# Reading a minibinder's interface with a Fusobacterium magnesium transporter

The target is a magnesium transporter from Fusobacterium.

Target sequence: MISIRKRKNETIIIQNFKNSYFFTFSSVIGAYCILNFLSILRVDINITYKVFLIWFSIPVIIWLRKSYKNEKLILRVFIIVNDKKLTIKTQEMRKSKKDKIIFLKDIKEIVLENDKRKAFNLILKLKNGTEDKTISTDWYVSELRIIKKIILEHKKKGGEV

Starting binder sequence: SFREDLIELTVSFLRKFFSIVAEMEEIQSEDYDDYDFEKDGKELERLFDQAFDEFEEYQIQSIALYMKELARQAAQ

The two are predicted to dock like this:
Amino acid sequence: MISIRKRKNETIIIQNFKNSYFFTFSSVIGAYCILNFLSILRVDINITYKVFLIWFSIPVIIWLRKSYKNEKLILRVFIIVNDKKLTIKTQEMRKSKKDKIIFLKDIKEIVLENDKRKAFNLILKLKNGTEDKTISTDWYVSELRIIKKIILEHKKKGGEV
Amino acid sequence: SFREDLIELTVSFLRKFFSIVAEMEEIQSEDYDDYDFEKDGKELERLFDQAFDEFEEYQIQSIALYMKELARQAAQ
């Protein structure tokens, strides 16, 4: 989900990734609670079968917790655009990355890439021939279109040819 | 009874879980100017660990209820 704050000389774009980590975690918890509510409705169903399923849920949660602790999670991305540069600040759960600065005059082309399998990327093709794919989304390609529009507006306003 | 205990246990857990989620959302609603990336990341990690701790306790307690009910049914 995206939030935009416009100031006199810059636009601040806040990209929240909370849906990704909440979805996985909440889905597992929700399934467990539903199974317990189903047991409430049908107490006299094969209790041994239910005990068996509940016991097997413990290794699943232990594995999920270990995977979560080892996984790098991006929580928020701050995209600050003024008439000269684009600054990308990435917050991860355990450690913040160093800021990434891209000067707007160095950007040759901005392309929206559709990764049919996993994620959508906003590709910044630079004049030196390299590409930057830092800006992405899991769900909403429309976020990338908005970000692209804002970057191009500032690039034009800065009077770069 | 088994049903009543399981309901109480599940509702108690859900209240704690949603309280943790509300705390997480408060941290993530901070504006750009007030945000401390490292401090807030550590606090969110602590809240996730707390949510896992509460859920694991809920699992253990619900297993205990199922084992007690199994024993009662076997005694009949």
């Amino acid at each position: 989900m995206i939030s935009i704050r416009k100031r006199k000389n810059e636009t601040i774009i806040i990209q929240n990734f909370k849906n990704s980590y909440f979805f996985t975690f909440s889905s597992v918890i929700g399934a467990y609670c539903i199974l317990n509510f189903l047991s409430i409705l049908r107490v006299d169903i094969n209790i041994t079968y239910k005990v068996f399923l509940i016991w097997f849920s413990i290794p699943v949660i232990i594995w999920l917790r270990k995977s979560y602790k080892n996984e790098k999670l991006i929580l928020r991305v701050f995209i600050i655009v003024n008439d000269k540069k684009l600054t990308i600040k990435t917050q991860e759960m355990r450690k913040s990355k160093k800021d990434k600065i891209i000067f707007l005059k160095d950007i040759k082309e901005i392309v929206l890439e559709n990764d049919k399998r996993k994620a959508f990327n906003l590709i910044l093709k630079l004049k030196n021939g390299t590409e930057d794919k830092t800006i992405s989304t899991d769900w909403y390609v429309s976020e990338l279109r908005i970000i692209k529009k804002i970057i191009l507006e500032h690039k034009k306003k800065g009077g770069e040819v | 009874s088994f049903r009543e205990d399981l309901i109480e246990l599940t509702v108690s857990f859900l209240r704690k879980f949603f309280s943790i989620v509300a705390e997480m959302e408060e941290i993530q609603s901070e504006d750009y100017d007030d945000y401390d990336f490292e401090k807030d990341g550590k606090e969110l990690e602590r809240l996730f660990d707390q949510a896992f701790d509460e859920f694991e306790e809920y699992q253990i307690q619900s297993i205990a209820l199922y084992m007690k009910e199994l024993a009662r049914q076997a005694a009949q």

Every structure and binding outcome here is computed rather than measured.

## Glu30Lys

Binder Glu30 sits in a loop and hydrogen-bonds to target Arg76 through its backbone. Does lysine gain or lose affinity relative to the starting design?

Neither, by prediction, so the start remains the running best. Lys30 keeps the bond, probably because a backbone contact depends little on the side chain.

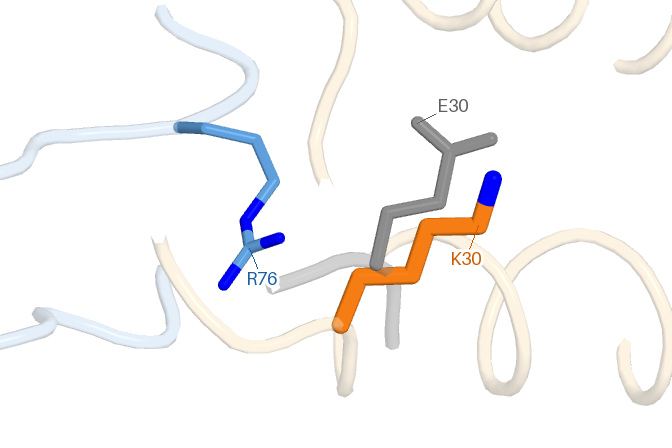
Glu30Lys beside target Arg76, with the old side chain gray, the new one orange and the target blue. Each close-up shows one of several predicted models, with close polar atoms joined by dashes; a bond that most other predictions lack is treated as absent in the text.

## Gln28Tyr and Phe37Gln

The backbone of Gln28, in the binder's first helix, bonds to target Arg76. Phe37, in its second helix, rests on target Phe78, Lys89, Thr90 and Gln91. Is this pair of mutations a downgrade?

No, it is modelled as a lateral move and is not kept. Tyr28 meets target Leu75, while Gln37 bonds to the target backbone at Met93 and Arg94, perhaps offsetting the lost aromatic packing.

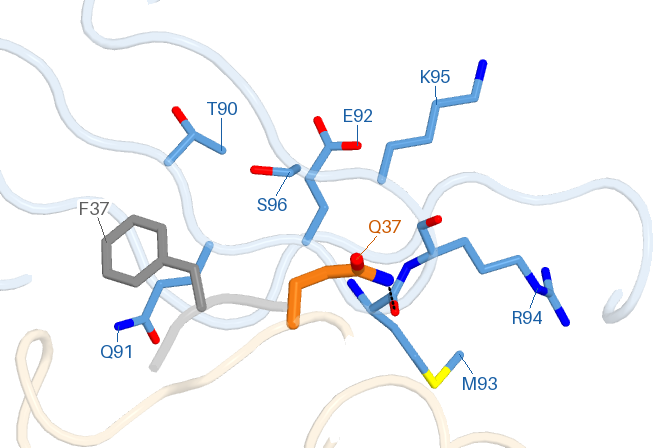
Phe37Gln with the target stretch from Thr90 to Ser96.

## Tyr66Ile

Binder Tyr66, in the second helix, hydrogen-bonds to target Asn36 and Ser39 and lies against Ile47, Lys50, Val51 and Ile54. Is isoleucine a gain, a loss or a wash?

A predicted wash, so tyrosine stays. Ile66 touches only target Ile54, and the contacts do not explain why shedding the rest costs so little.

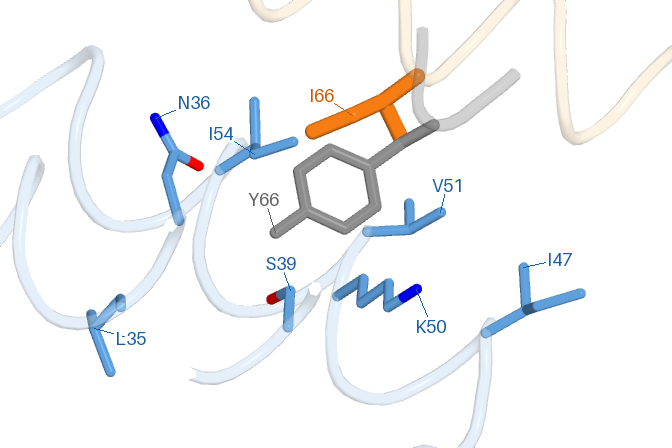
Tyr66Ile among target Asn36, Ser39, Lys50 and Ile54.

## Phe2Ile and Glu45Arg

Binder Phe2, in the first helix, has no lasting target contact. Glu45, in the second, touches target Met93 and forms a salt bridge with Arg94. What do these mutations do to binding strength?

Computed strength is about the same, and neither is kept. Ile2 finds no steady partner, while Arg45 loses the bridge but still touches target Met93, suggesting that the bridge is dispensable.

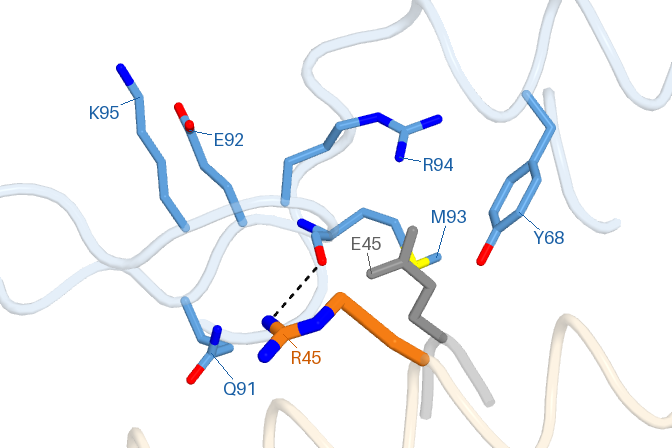
Glu45Arg near target Met93 and Arg94.

## Gln59Met

Binder Gln59, in the second helix, lies against target Tyr32 and Ile61 and hydrogen-bonds to Ser57. Should a candidate with methionine bind worse?

No, it is predicted to bind better and becomes the running best. Met59 gives up the hydrogen bonds and nestles among target Tyr32, Ser57, Val60 and Ile61. A flexible, nonpolar side chain likely suits this largely hydrophobic patch better than an amide.

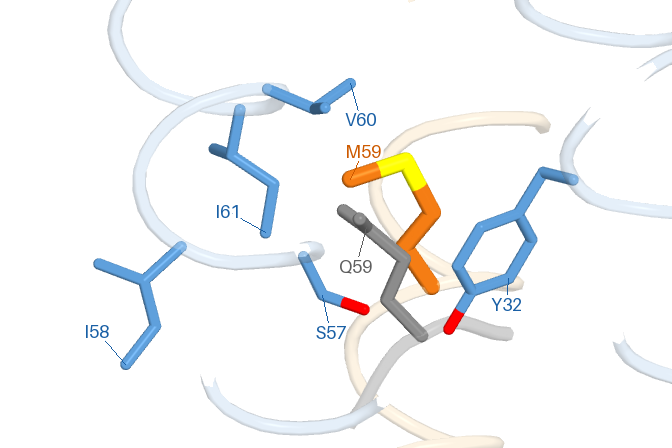
Gln59Met among target Tyr32, Ser57, Val60 and Ile61.

## Asp33Leu and Tyr35Ile

In the binder's loop, Asp33 forms a salt bridge with target Arg7, and Tyr35 leans on target Arg76 and Phe78. Does this candidate gain or lose affinity?

Predicted affinity hardly moves, and the running best stands. Leu33 still touches target Arg7 and Ile35 still meets target Phe78, which may be packing enough.

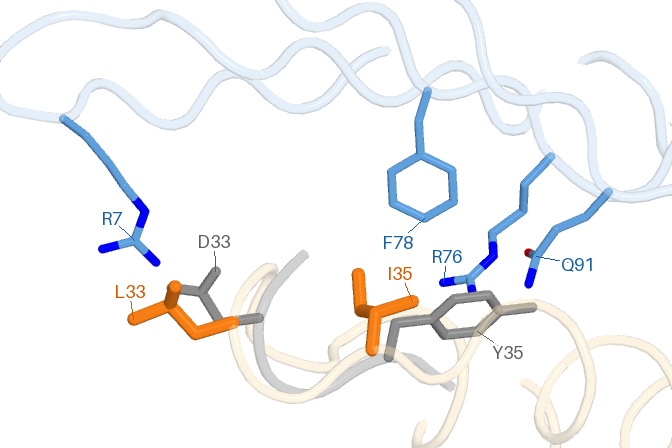
Asp33Leu and Tyr35Ile near target Arg7, Arg76, Phe78 and Gln91.

## Tyr66Glu

Binder Tyr66 still bonds to target Asn36 and Ser39, and now lies along Lys50, Leu53 and Ile54. Is glutamate a downgrade?

Yes, a large predicted downgrade, so tyrosine stays. The candidate cannot be placed reliably on the target, leaving its contacts unknown. Since isoleucine is tolerated in the starting design, the likelier problem is a charge beside hydrophobic residues, more than the missing ring.

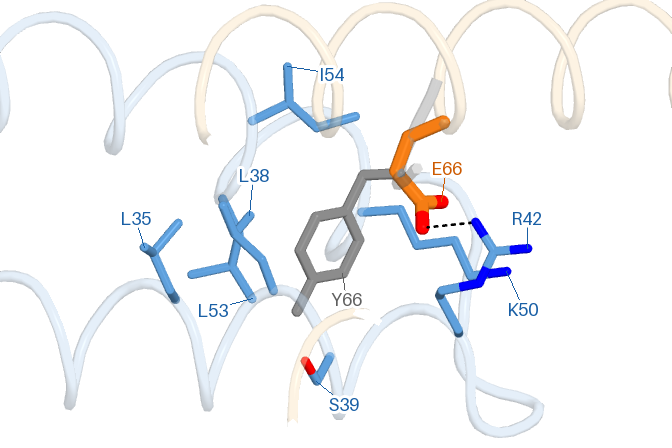
Tyr66Glu with target Ser39, Lys50, Leu53 and Ile54.

## Phe48Tyr and Glu69Ser

In the binder's second helix, Phe48 sits among target Tyr21, Phe22, Tyr68, Leu73 and Met93, and Glu69 touches target Lys50. Gain, loss or wash?

A predicted gain, and both mutations join Met59 in the running best. Tyr48 contacts target Phe22, Leu75 and Met93, while Ser69 adds a hydrogen bond to target Lys50. The resettled ring or the new bond could be responsible, but neither is tested alone.

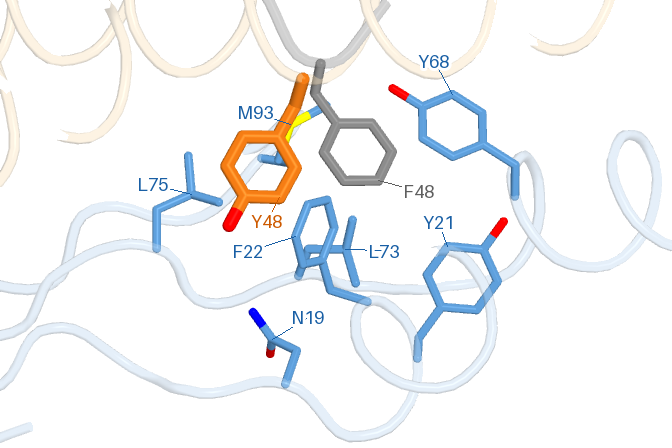
Phe48Tyr among target Phe22, Tyr68, Leu75 and Met93.

## Leu6Ile and Tyr48Glu

Binder Leu6, in the first helix, touches target Asn36 and Ile40, while Tyr48 meets target Phe22, Leu75 and Met93. How does binding strength respond to these mutations?

It falls sharply in the prediction, and both are dropped. Ile6 keeps the same partners, whereas Glu48 touches only target Tyr68 and Met93. Putting a charge in a hydrophobic hollow is the likelier cause, though Ile6 may contribute.

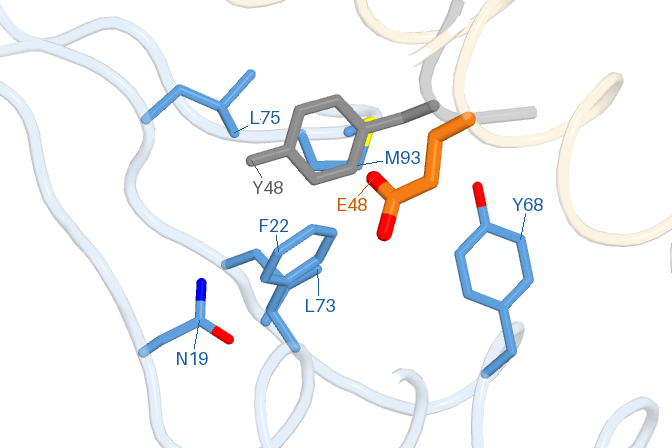
Tyr48Glu among target Phe22, Tyr68, Leu75 and Met93.

## Ile7Val and Glu23Ala

In the binder's first helix, Ile7 rests on target Ile40 and Glu23 has no consistent target partner. Should this candidate bind worse than the running best?

No, it is expected to bind better, and both mutations carry forward. Val7 still meets target Ile40, and Ala23 stays out of contact. Elsewhere, binder Met24 reaches target Phe22 and binder Tyr48 bonds to target Asn19. Alanine favors helices, which may help, but contacts at the mutated positions do not explain the gain.

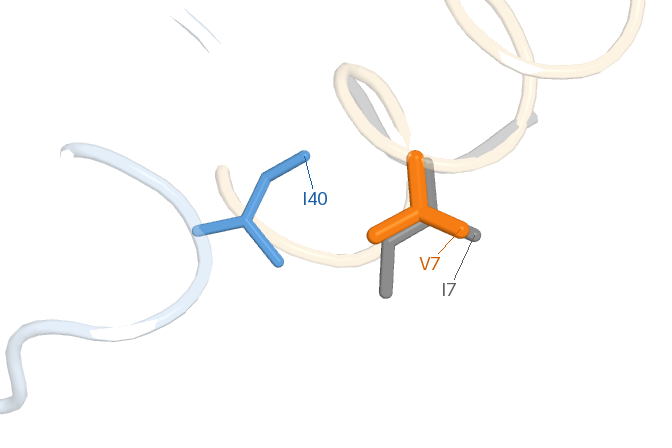
Ile7Val beside target Ile40.

## Ile63Phe

Binder Ile63, in the second helix, sits against target Ser57. Does phenylalanine gain or lose affinity?

It loses a great deal of predicted affinity, so isoleucine stays. Phe63 only grazes target Tyr32 and Ile54, and distant binder Arg3 ends up near the like-charged target Arg42. The ring may be too bulky here, shifting how the binder sits.

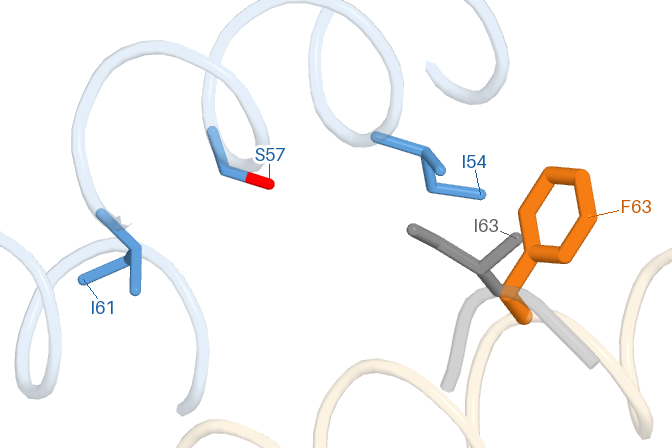
Ile63Phe near target Ile54, Ser57 and Ile61.

## Ala51Glu

Binder Ala51, in the second helix, just brushes target Phe25. Should glutamate count as a downgrade?

Yes, the modelled downgrade is large, and alanine remains. Glu51 presses against target Phe25 and hydrogen-bonds to Tyr21. The added contact probably cannot repay the cost of pulling a charged group out of water and against an aromatic surface.

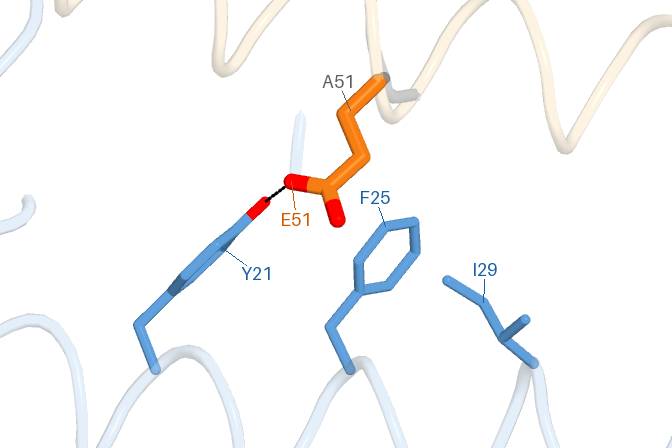
Ala51Glu near target Tyr21, Phe25 and Ile29.

## Phe37Gln and Met59Leu

Binder Phe37 lies on target Phe78, Lys89, Gln91 and Lys97, and binder Met59 on target Tyr32, Val60 and Ile61. Is the pair a gain, a loss or a wash?

A large predicted loss, so neither is kept. Gln37 trades its packing for a bond to the backbone of target Glu92, while Leu59 keeps methionine's partners. Phe37Gln is tolerated earlier, which casts suspicion on leucine's branched shape, but that candidate also carries Gln28Tyr in a different background, so the cause stays open.

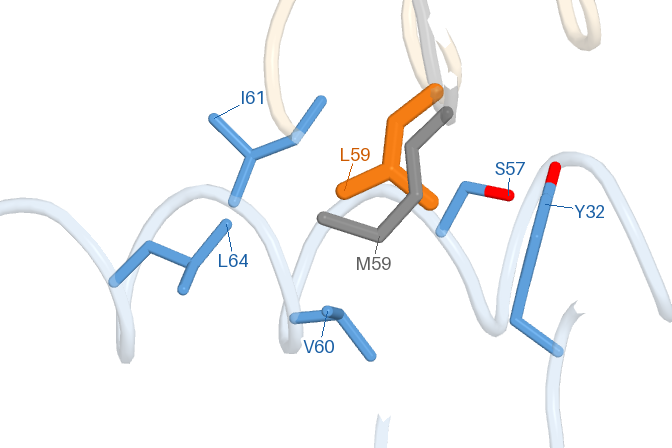
Met59Leu among target Tyr32, Val60 and Ile61.

## Tyr48Met and Met59Ala

Binder Tyr48 bonds to target Asn19 and touches Phe22, Leu73, Leu75 and Met93. Binder Met59 spans target Tyr32, Val60 and Ile61. What happens to binding strength when both change?

Computed strength drops steeply, and the running best holds. Met48 touches target Tyr21, Tyr68 and Met93 without the hydrogen bond, and Ala59 falls short of target Val60. Both patches are probably filled less well, though their shares cannot be separated.

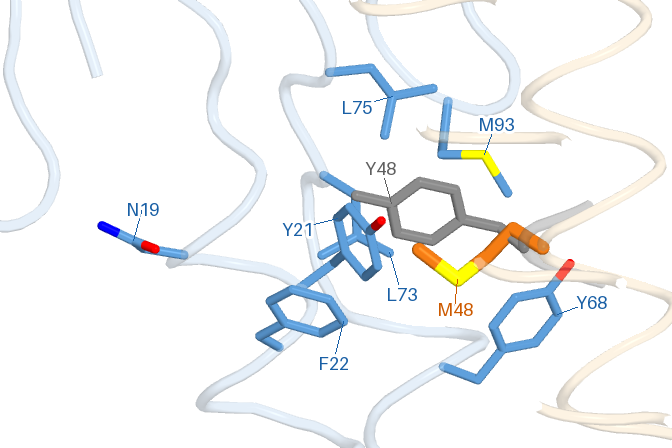
Tyr48Met among target Asn19, Tyr21, Phe22, Tyr68 and Met93.

## Tyr32Ser and Glu45Phe

The binder's own Tyr32, in the loop, covers target Ile12, Phe78 and Ile80 and bonds to Lys89. Binder Glu45 touches target Met93 and bonds to the backbone of Arg94. Should this candidate bind worse?

Yes, far worse by prediction, and it is set aside. Ser32 has no lasting contact, while Phe45 meets target Leu75, Glu92 and Met93. The binder's backbone bonds from Gln28 and Glu30 to target Arg76 also disappear. The loop plausibly loses an anchor, although Phe45 may share the blame.

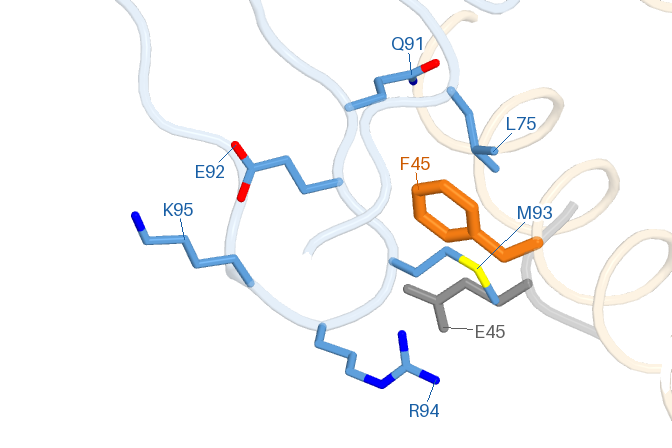
Glu45Phe near target Leu75, Glu92, Met93 and Arg94.

## Phe2Tyr

In the running best, binder Phe2 rests on target Ser39. Does adding a hydroxyl gain or lose affinity?

Predicted affinity falls a long way, so phenylalanine stays. Tyr2 only skims target Ser39, and binder Met59, Ser62 and Ile63 lose some contacts. The binder may shift, but the local change does not explain so large an effect, especially as an earlier candidate tolerates isoleucine here.

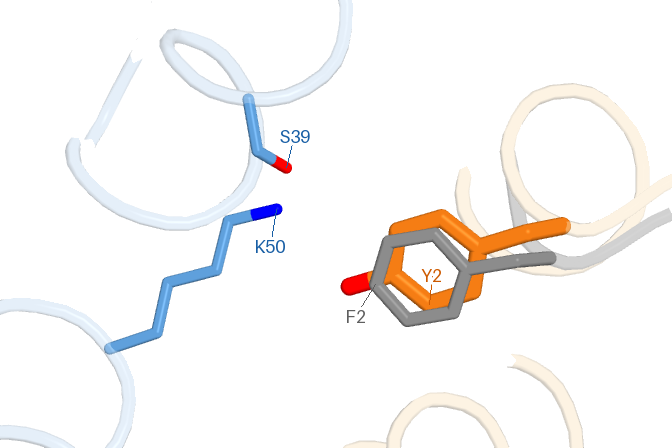
Phe2Tyr near target Ser39 and Lys50.

## Asp31Tyr and Gln73Glu

Binder Asp31, in the loop, forms a salt bridge with target Arg5. Gln73, in the binder's second helix, hydrogen-bonds to target Lys50. Is this candidate a downgrade?

Yes, a predicted downgrade, and it is not kept. Tyr31 lies against target Arg5, and Glu73 forms a salt bridge with target Lys50. The new bridge may not make up for the old one, but either mutation could be at fault.

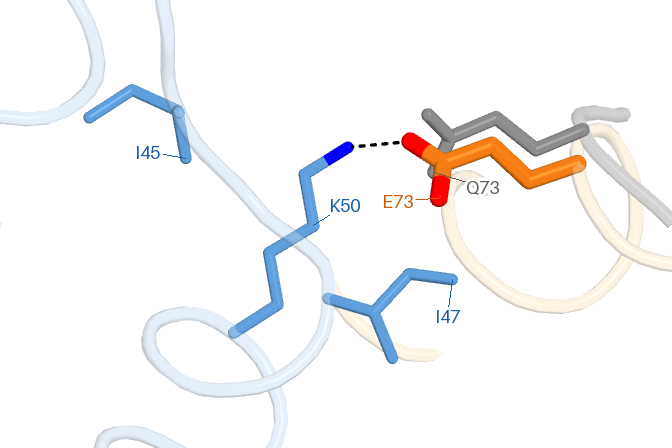
Gln73Glu near target Ile45, Ile47 and Lys50.

## What the predictions favor

The best design overall carries Ile7Val, Glu23Ala, Phe48Tyr, Gln59Met and Glu69Ser, and is predicted to bind far better than the start, with a confidently modelled interface.

Final sequence: SFREDLVELTVSFLRKFFSIVAAMEEIQSEDYDDYDFEKDGKELERLYDQAFDEFEEYMIQSIALYMKSLARQAAQ

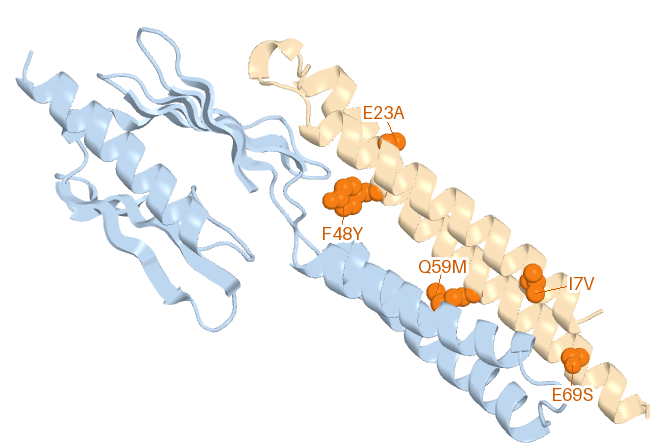
The whole final complex, with the target pale blue, the binder pale orange and the side chains that differ from the start as orange spheres.

The predictions favor well-fitted, uncharged side chains where the binder's second helix meets hydrophobic surface. The clearest case is Met59, against target Tyr32, Val60 and Ile61. Binder position 48 appears to want an aromatic ring near target Phe22 and Met93. Position 66 accepts tyrosine or, in the starting design, isoleucine beside target Ile54, while Ser69 supplies a hydrogen bond to target Lys50.

Around this core, the favored design keeps Leu6 and Val7 on target Ile40, an aromatic Tyr32 over target Ile12, Phe78 and Ile80, and an acidic Asp31 at target Arg5, although the evidence for these comes from paired mutations. Binder positions 30, 33 and 35 look more forgiving.

The predictions argue against glutamate at binder positions 51 and 66, and probably 48, as well as phenylalanine at 63 and tyrosine at 2. Candidates with leucine or alanine at 59 also fare poorly, each alongside another mutation, so methionine is the best-supported choice there.